# Fitting a minibinder to NAD(+) diphosphatase

Our starting design was a 93-residue helical minibinder, resting against a loop-rich surface of NAD(+) diphosphatase from Gammaproteobacteria. Nothing was measured in a lab: every structure and outcome here was computed.

The target sequence: MWACSSCLGEAFNWLSFTARISIAATAAMKCTSAKSEWAMLCGHCRERYYPQIAPCIIVAIRKDDHILLAQHTRHRNGVYTVLAGFVEVGETLEQAVAREVMEESSIQVKNLRYVTSQPWPFPQSLMTAFMADYHSGEIKIDPKELLDAGWYRYDQLPLLPPPGTVARRLIEDTVALCRADYE

The starting binder: SRFRGVLSDEELDIFVRRMREMGLDELGLSDEDMRDLTNIIAEAAKERKDYDEMMFYLDQYLKERGFTEEQRVEISNRAIWAVGRIMGEEFGQ

This is the structural model for those sequences.
């Protein structure tokens, strides 16, 4: 099954159905809503394109009375936040948490717990939020992803994400656990 | 003077009308506020800014306009989804 070349452009040629679905979500020109489902019909090739939602993970990591916070290379606002990344093909959410944490910080975690999810429309993604406990390793950042990372004591936190964000909620929930244990 | 961003005045008028229909004016937003929020979101989306960056700019804008923390959280969430829906329904075809 092949994507319509006039709908997808040359950069994404005759790709698999999976790649074509992803391309169509960004190039849905001259498509109309399908009658009985949330899908778009290409007016040229009549292929159906469904909404594509990219899953990603976001995770707060606790070590005793400290929280792992990092400053990302893409952000110019001086904010320190928790780790995040997209789920890769063939991964569970938990596997994506472990992989992203290892890749960005060289840390192993345990006791993953789902907290909540947050949909996002630009581009369509679903953030899945976790808390985790430190297991082993020393922080060694991937400088392609992070400018800095460190263990911050729950009552001595740097500049945080704005209220209402999933990152802020994860940090606040982790702080609450630390307070319950250490105060 | 008003920032024009990636949308024309005519396109911004569509957004404001639709946002009013969705009830965003009941959150204490003027038409100018709704135009500004739309421009912030549209520019961030065009530039592929992530969730954290977009939320930061919206929070700063709303704080400067005197909204409380609870208001800024509600308005940011409502505005993001309103603009995203309108783009998809009116312009994203």

The binder's second helix leaned on target Phe122. Its third helix ran past target His75, Trp120 and Thr165, while its fourth covered the target's Pro119 to Phe122 stretch and reached Pro163 and Gly164. Each step was made on the best design so far and compared with it.

## Step 1: Y51Q

With Y51Q, predicted binding came out far stronger than for the start. In the binder's third helix, Tyr51 had rested against target Gln118, Trp120, Met127 and Thr165. Glutamine kept those neighbours and formed hydrogen bonds to Gln118 and the backbone of target Val166, so its slim amide probably suited these polar partners better than a ring did.

The pose shifted too. Binder Asp52 gained a hydrogen bond to target Thr81 and contact with Pro161, and binder Met55 reached target Gly164. The change was carried forward.

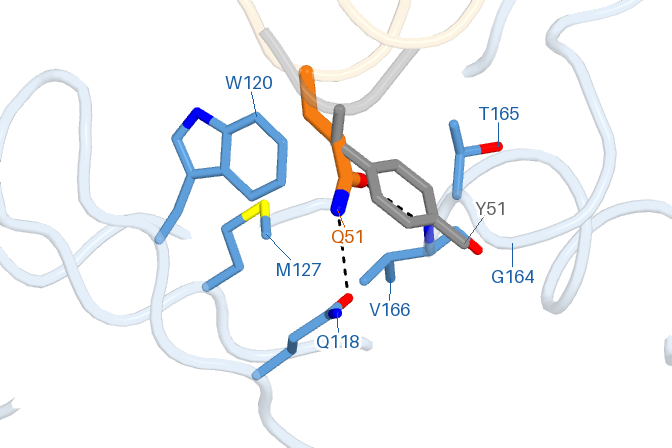
Y51Q among target Gln118, Trp120, Met127, Thr165 and Val166, with the old side chain gray, the new one orange and target residues blue. Each close-up shows one of several predicted models, with close polar atoms joined by dashes; only those that persist from model to model count as bonds in the text.

## Step 2: D59F and E89D

The prediction for D59F with E89D was unfavorable. On the third helix, Asp59 had touched target Pro162, and phenylalanine reached Pro163 as well. Shortening binder Glu89 removed a faint brush with target Ser16 and Ala19. Elsewhere, binder Gln51 lost its hydrogen bond to target Gln118, and binder Met55 left target Trp120. Those losses may have outweighed the added packing, and the pair was dropped.

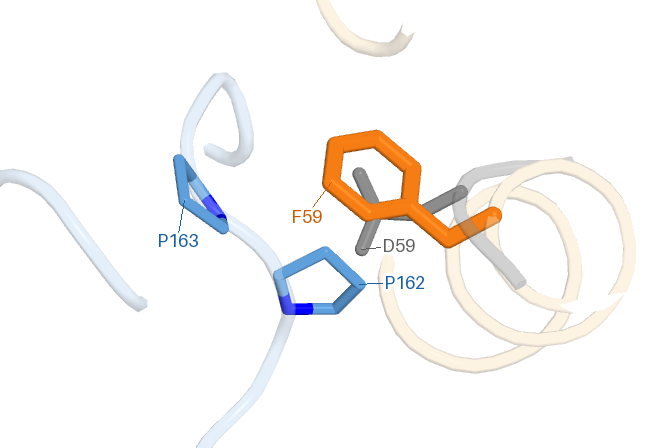
D59F beside target Pro162 and Pro163.

## Step 3: A45K and G88R

The binder carrying A45K and G88R outperformed the best design so far in modelled binding. Lys45, on the second helix, lay against target Phe122 as alanine had. On the fourth helix, Gly88 had grazed target Leu15 and Ser16, whereas arginine grazed Gln124. These contacts did not explain the gain or single out either change. Both were kept.

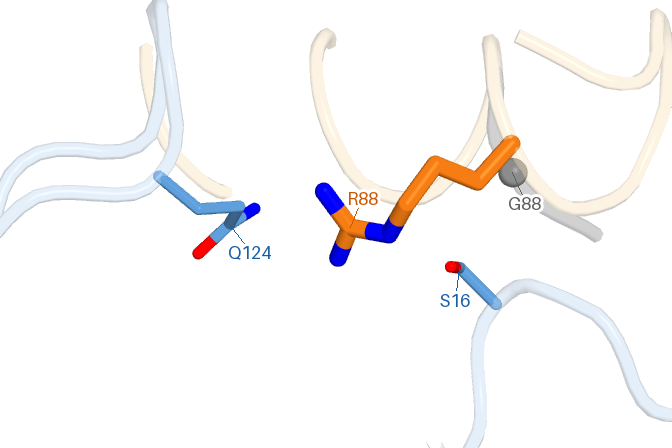
G88R with target Ser16 and Gln124.

## Step 4: D50S and W81V

Had D50S and W81V been adopted, the predicted hold on the target would have been far weaker. The binder's loop residue Asp50 had hydrogen-bonded to target His75, which serine scarcely reached. On the fourth helix, Trp81 had covered target Pro119, Trp120 and Pro121, while valine made no lasting contact. Binder Met55 also left target Trp120. Both replacements were probably too short, though their effects could not be separated.

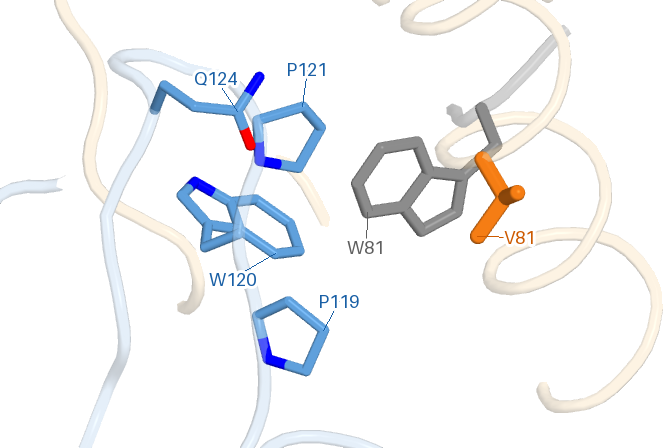
W81V with target Pro119, Trp120, Pro121 and Gln124.

## Step 5: Q51R

With Q51R, computed binding came out far weaker. Arginine stayed against target Trp120 and Met127, but traded glutamine's hydrogen bonds to Gln118 and Val166 for one to target Ser125. Binder Asp52 lost target Thr81 and Pro161, and binder Phe56 lost target Val79. The long, charged side chain apparently unsettled its neighbours along the helix. Gln51 stayed.

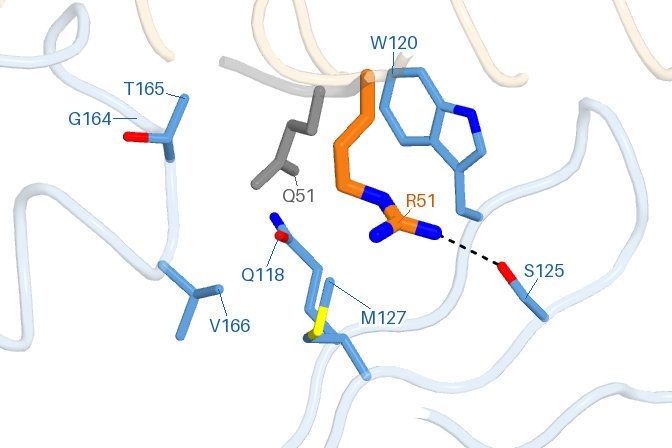
Q51R among target Gln118, Trp120, Ser125, Met127 and Val166.

## Step 6: I80L and G92D

For I80L with G92D, the prediction was strongly unfavorable. On the fourth helix, Ile80 had spanned target Trp120, Pro121 and Phe122, and leucine missed Pro121. Binder position 92, near the chain's end, had no stable contact either way. Isoleucine branches closer to the backbone than leucine, which may have suited this surface, although an effect of Asp92 could not be excluded. Neither change was kept.

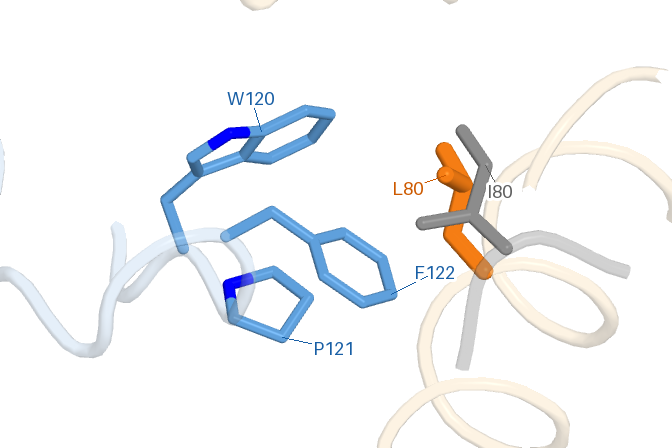
I80L against target Trp120, Pro121 and Phe122.

## Step 7: I80V and W81F

The binder carrying I80V and W81F roughly matched the best design so far in predicted binding. Valine preserved contact with target Trp120, Pro121 and Phe122, and phenylalanine still covered target Pro119 through Pro121. Binder Met87 also reached target Phe122. Keeping an early branch and an aromatic ring seemed sufficient, but the pair was not carried forward.

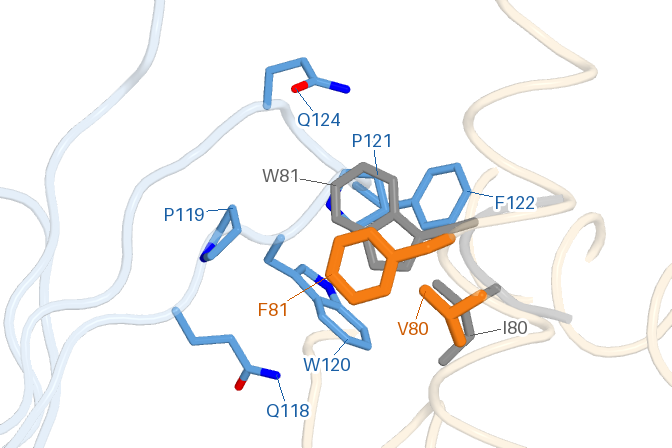
I80V and W81F along target Gln118 through Phe122.

## Step 8: M54V and E89D

Had M54V and E89D been adopted, the target would have been held more weakly, by prediction. On the third helix, Met54 had bridged target Trp120 and Phe122, while valine reached only Trp120. Binder position 89 had no persistent contact before or after. Losing methionine's flexible reach was the likelier cause, though it was not tested alone.

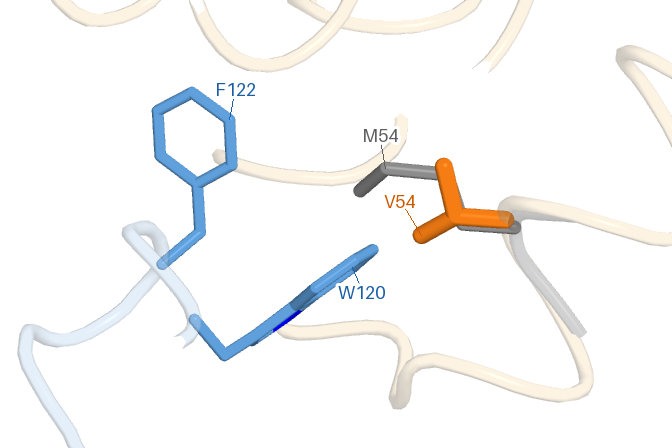
M54V beside target Trp120 and Phe122.

## Step 9: K45L and M54G

With K45L and M54G, modelled binding came out weaker. Leucine retained lysine's contact with target Phe122, but glycine gave up methionine's contacts entirely. The binder shifted, bringing its Ala44 against target Phe122 and its Lys49 backbone into a hydrogen bond with target Trp120. That apparently failed to compensate, and glycine may also have loosened the helix. Both changes were set aside.

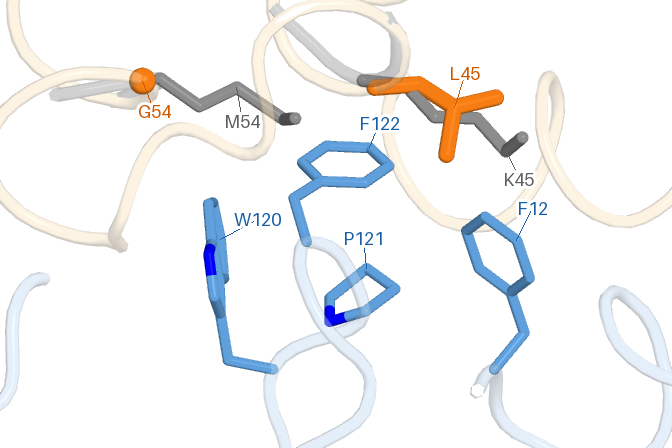
K45L and M54G near target Trp120, Pro121 and Phe122, with the old binder laid onto the new pose.

## Step 10: V73L

The computed verdict on V73L was unfavorable. On the fourth helix, Val73 had nestled against target Pro163 and Gly164, which leucine only skimmed despite being larger. Binder Asp52 gained contact with target His75, but the compact valine's fit seemed to matter more, and it stayed.

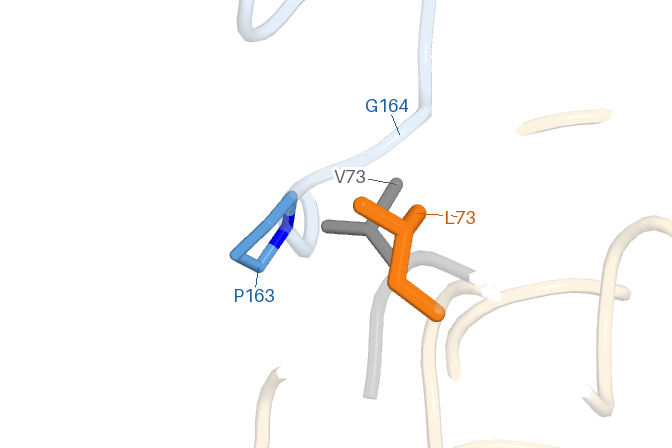
V73L beside target Pro163 and Gly164.

## Step 11: E53I and Y57D

The binder carrying E53I and Y57D, both on the third helix, was about level with the best design so far in predicted binding. Isoleucine leaned on target His75 as glutamate had, while aspartate lost tyrosine's marginal contact with target Asn77. Binder Asp52 also met target His75. These positions appeared tolerant, and neither change was retained.

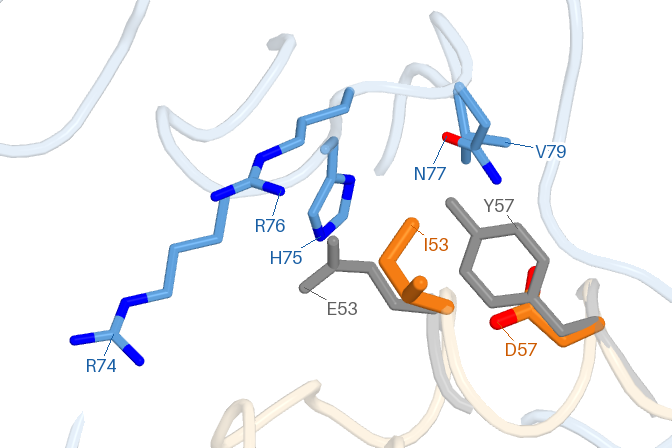
E53I and Y57D near target Arg74 through Asn77 and Val79.

## Step 12: E53N

Had E53N been adopted, the expected hold would have been about equally tight. Asparagine kept the contact with target His75 and added hydrogen bonds to target Asn77 and the Arg74 backbone. Binder Asp52 again met target His75. The extra bonds brought no clear benefit, perhaps because they merely replaced bonds to water.

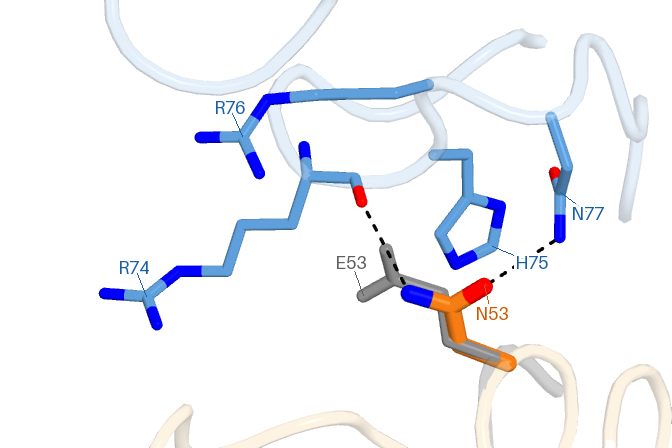
E53N beside target Arg74, His75, Arg76 and Asn77.

## Step 13: Q51F and M55Y

With Q51F and M55Y, predicted binding came out far weaker. Phenylalanine touched target Gln118, Trp120 and Thr165, but lost Met127 and glutamine's hydrogen bonds. Tyrosine kept methionine's contacts with target Trp120 and Thr165 but missed Gly164, and binder Asp52 left target Pro161. The result echoed the starting Tyr51, suggesting that rings suited that position poorly, although Tyr55 may have contributed. The pair was dropped.

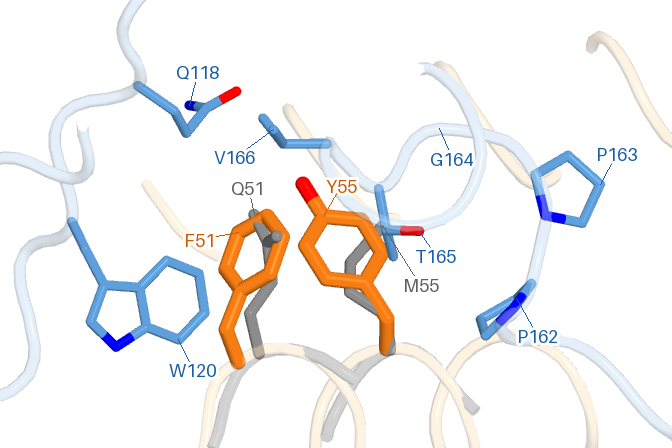
Q51F and M55Y among target Gln118, Trp120, Gly164, Thr165 and Val166.

## Step 14: I80V and G84A

The prediction for I80V with G84A was favorable. Valine maintained isoleucine's contacts with target Trp120, Pro121 and Phe122. One helical turn along, binder Gly84 had hardly reached target Phe122, whereas alanine settled against both Pro121 and Phe122. Binder Met87 joined in at target Phe122, as in step 7. Alanine's methyl group plausibly filled a small gap and steadied the helix, but neither change was tested alone. Both were carried forward.

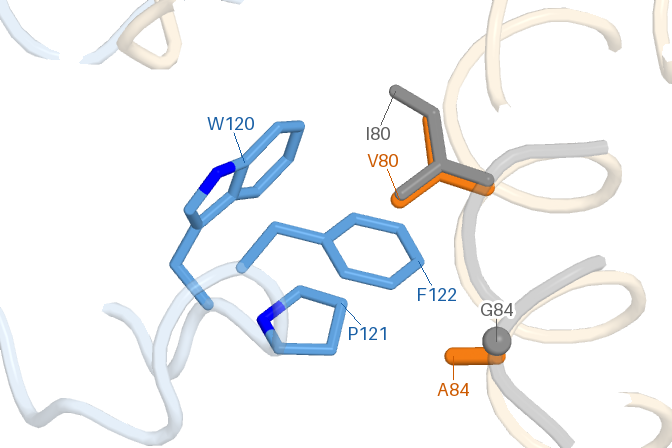
I80V and G84A against target Trp120, Pro121 and Phe122.

## Step 15: D52E and F56W

The binder carrying D52E and F56W performed about as well as the best design so far in modelled binding. On the third helix, glutamate preserved aspartate's hydrogen bond to target Thr81 and contact with Pro161, adding His75 and Ala167. Tryptophan kept phenylalanine's contacts with target Asn77, Val79 and Pro162, adding Leu159. The smaller residues apparently did enough already, and they stayed.

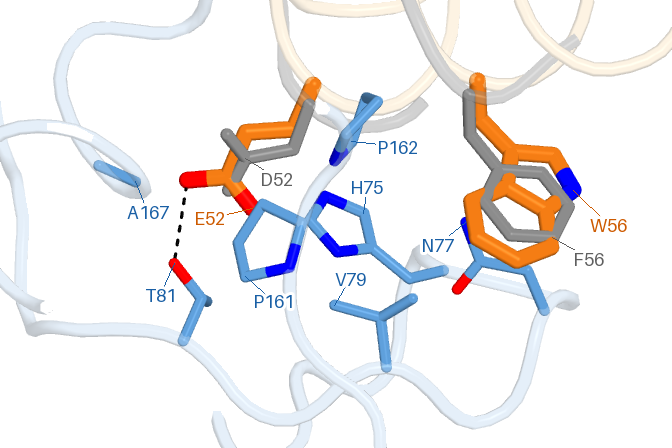
D52E and F56W among target His75, Asn77, Val79, Thr81, Pro161, Pro162 and Ala167.

## Step 16: K49V and A84L

Had K49V and A84L been adopted, the computed hold would have been far weaker. Binder loop position 49 only brushed target Phe122 with either side chain. Leucine touched target Pro121 and Phe122 as alanine had, but binder Met87 lost its place on that phenylalanine. Crowding by leucine was a plausible cause, though valine might also have strained the loop.

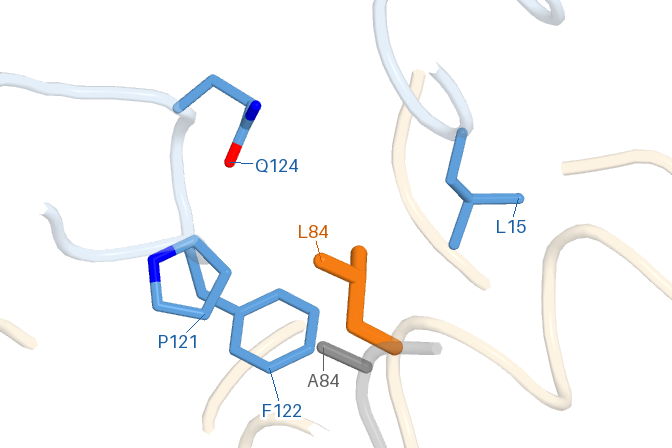
A84L with target Leu15, Pro121, Phe122 and Gln124.

## Step 17: M54T and W81M

With M54T and W81M, predicted binding came out weaker. Binder Met54 by now rested on target Phe122, and threonine touched Trp120 instead. Where binder Trp81 had covered target Pro119 through Pro121, methionine kept only Pro121. Either the shorter reach or the missing ring could have been responsible, and neither change was kept.

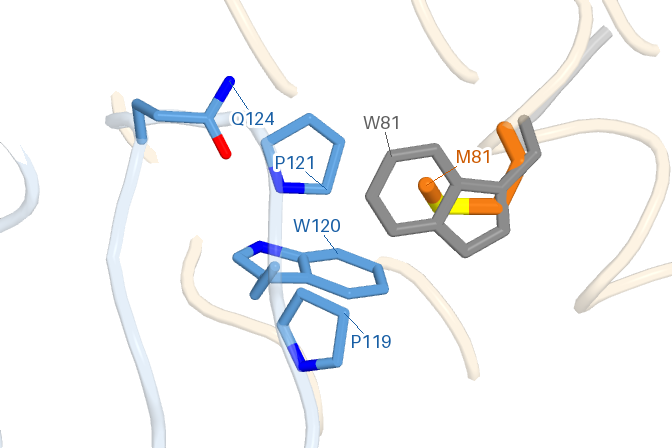
W81M with target Pro119, Trp120, Pro121 and Gln124.

## Step 18: E53Q and E69Q

For E53Q with E69Q, the prediction was essentially no effect. Binder Gln53 stayed against target His75 and gained a hydrogen bond to target Asn77, which binder Tyr57 now also bonded to. On the fourth helix, Gln69 touched target Pro163 as glutamate had. Neither negative charge seemed essential, and the best design so far stood.

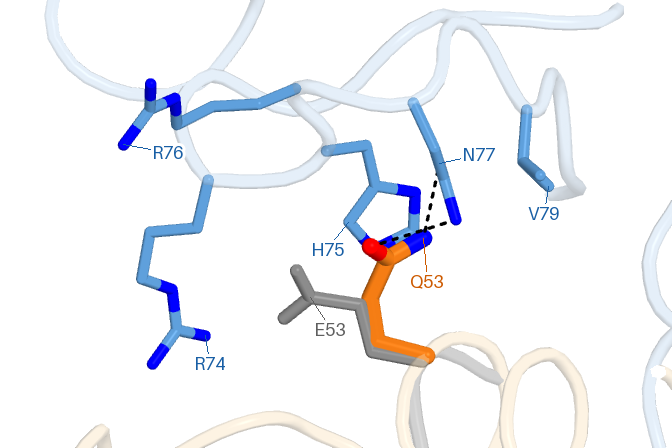
E53Q near target Arg74 through Asn77 and Val79.

## What this target wants from a binder

The best design overall came from step 14 and carried A45K, Y51Q, I80V, G84A and G88R. Its predicted binding was far stronger than the start's, and its interface was modelled with confidence.

The final sequence: SRFRGVLSDEELDIFVRRMREMGLDELGLSDEDMRDLTNIIAEAKKERKDQDEMMFYLDQYLKERGFTEEQRVEISNRAVWAVARIMREEFGQ

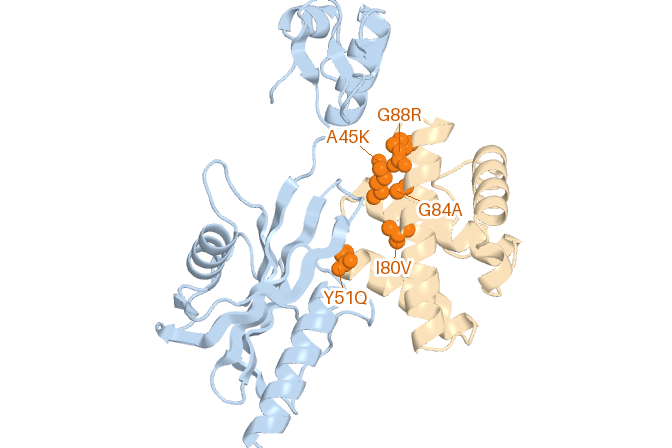
The whole final complex, with the target pale blue, the binder pale orange and side chains that differ from the start as orange spheres.

So what did the predictions favor? The clearest preference was glutamine at binder position 51, lying against target Trp120 while hydrogen-bonding to Gln118 and the Val166 backbone. Tyrosine and arginine fared far worse there, as did the pair containing phenylalanine. Next door, either acidic side chain at binder position 52 could bond to target Thr81.

Over target Pro119 through Phe122, the predictions favored closely fitted nonpolar side chains on the binder: methionine at 54, valine or isoleucine at 80, an aromatic ring at 81 and a small alanine at 84. Those preferences came from paired changes, so they were less certain. Against target Pro163 and Gly164, a single change showed valine preferred over leucine at binder position 73.

Binder positions 53, 56, 57 and 69 tolerated the replacements tried, and extra contacts there bought little. The things to avoid, on these predictions, were losing the hydrogen bonds of binder Gln51, shortening Met54, removing the ring at 81, and placing leucine at 73, 80 or 84, where shape appeared to count for more than hydrophobic bulk.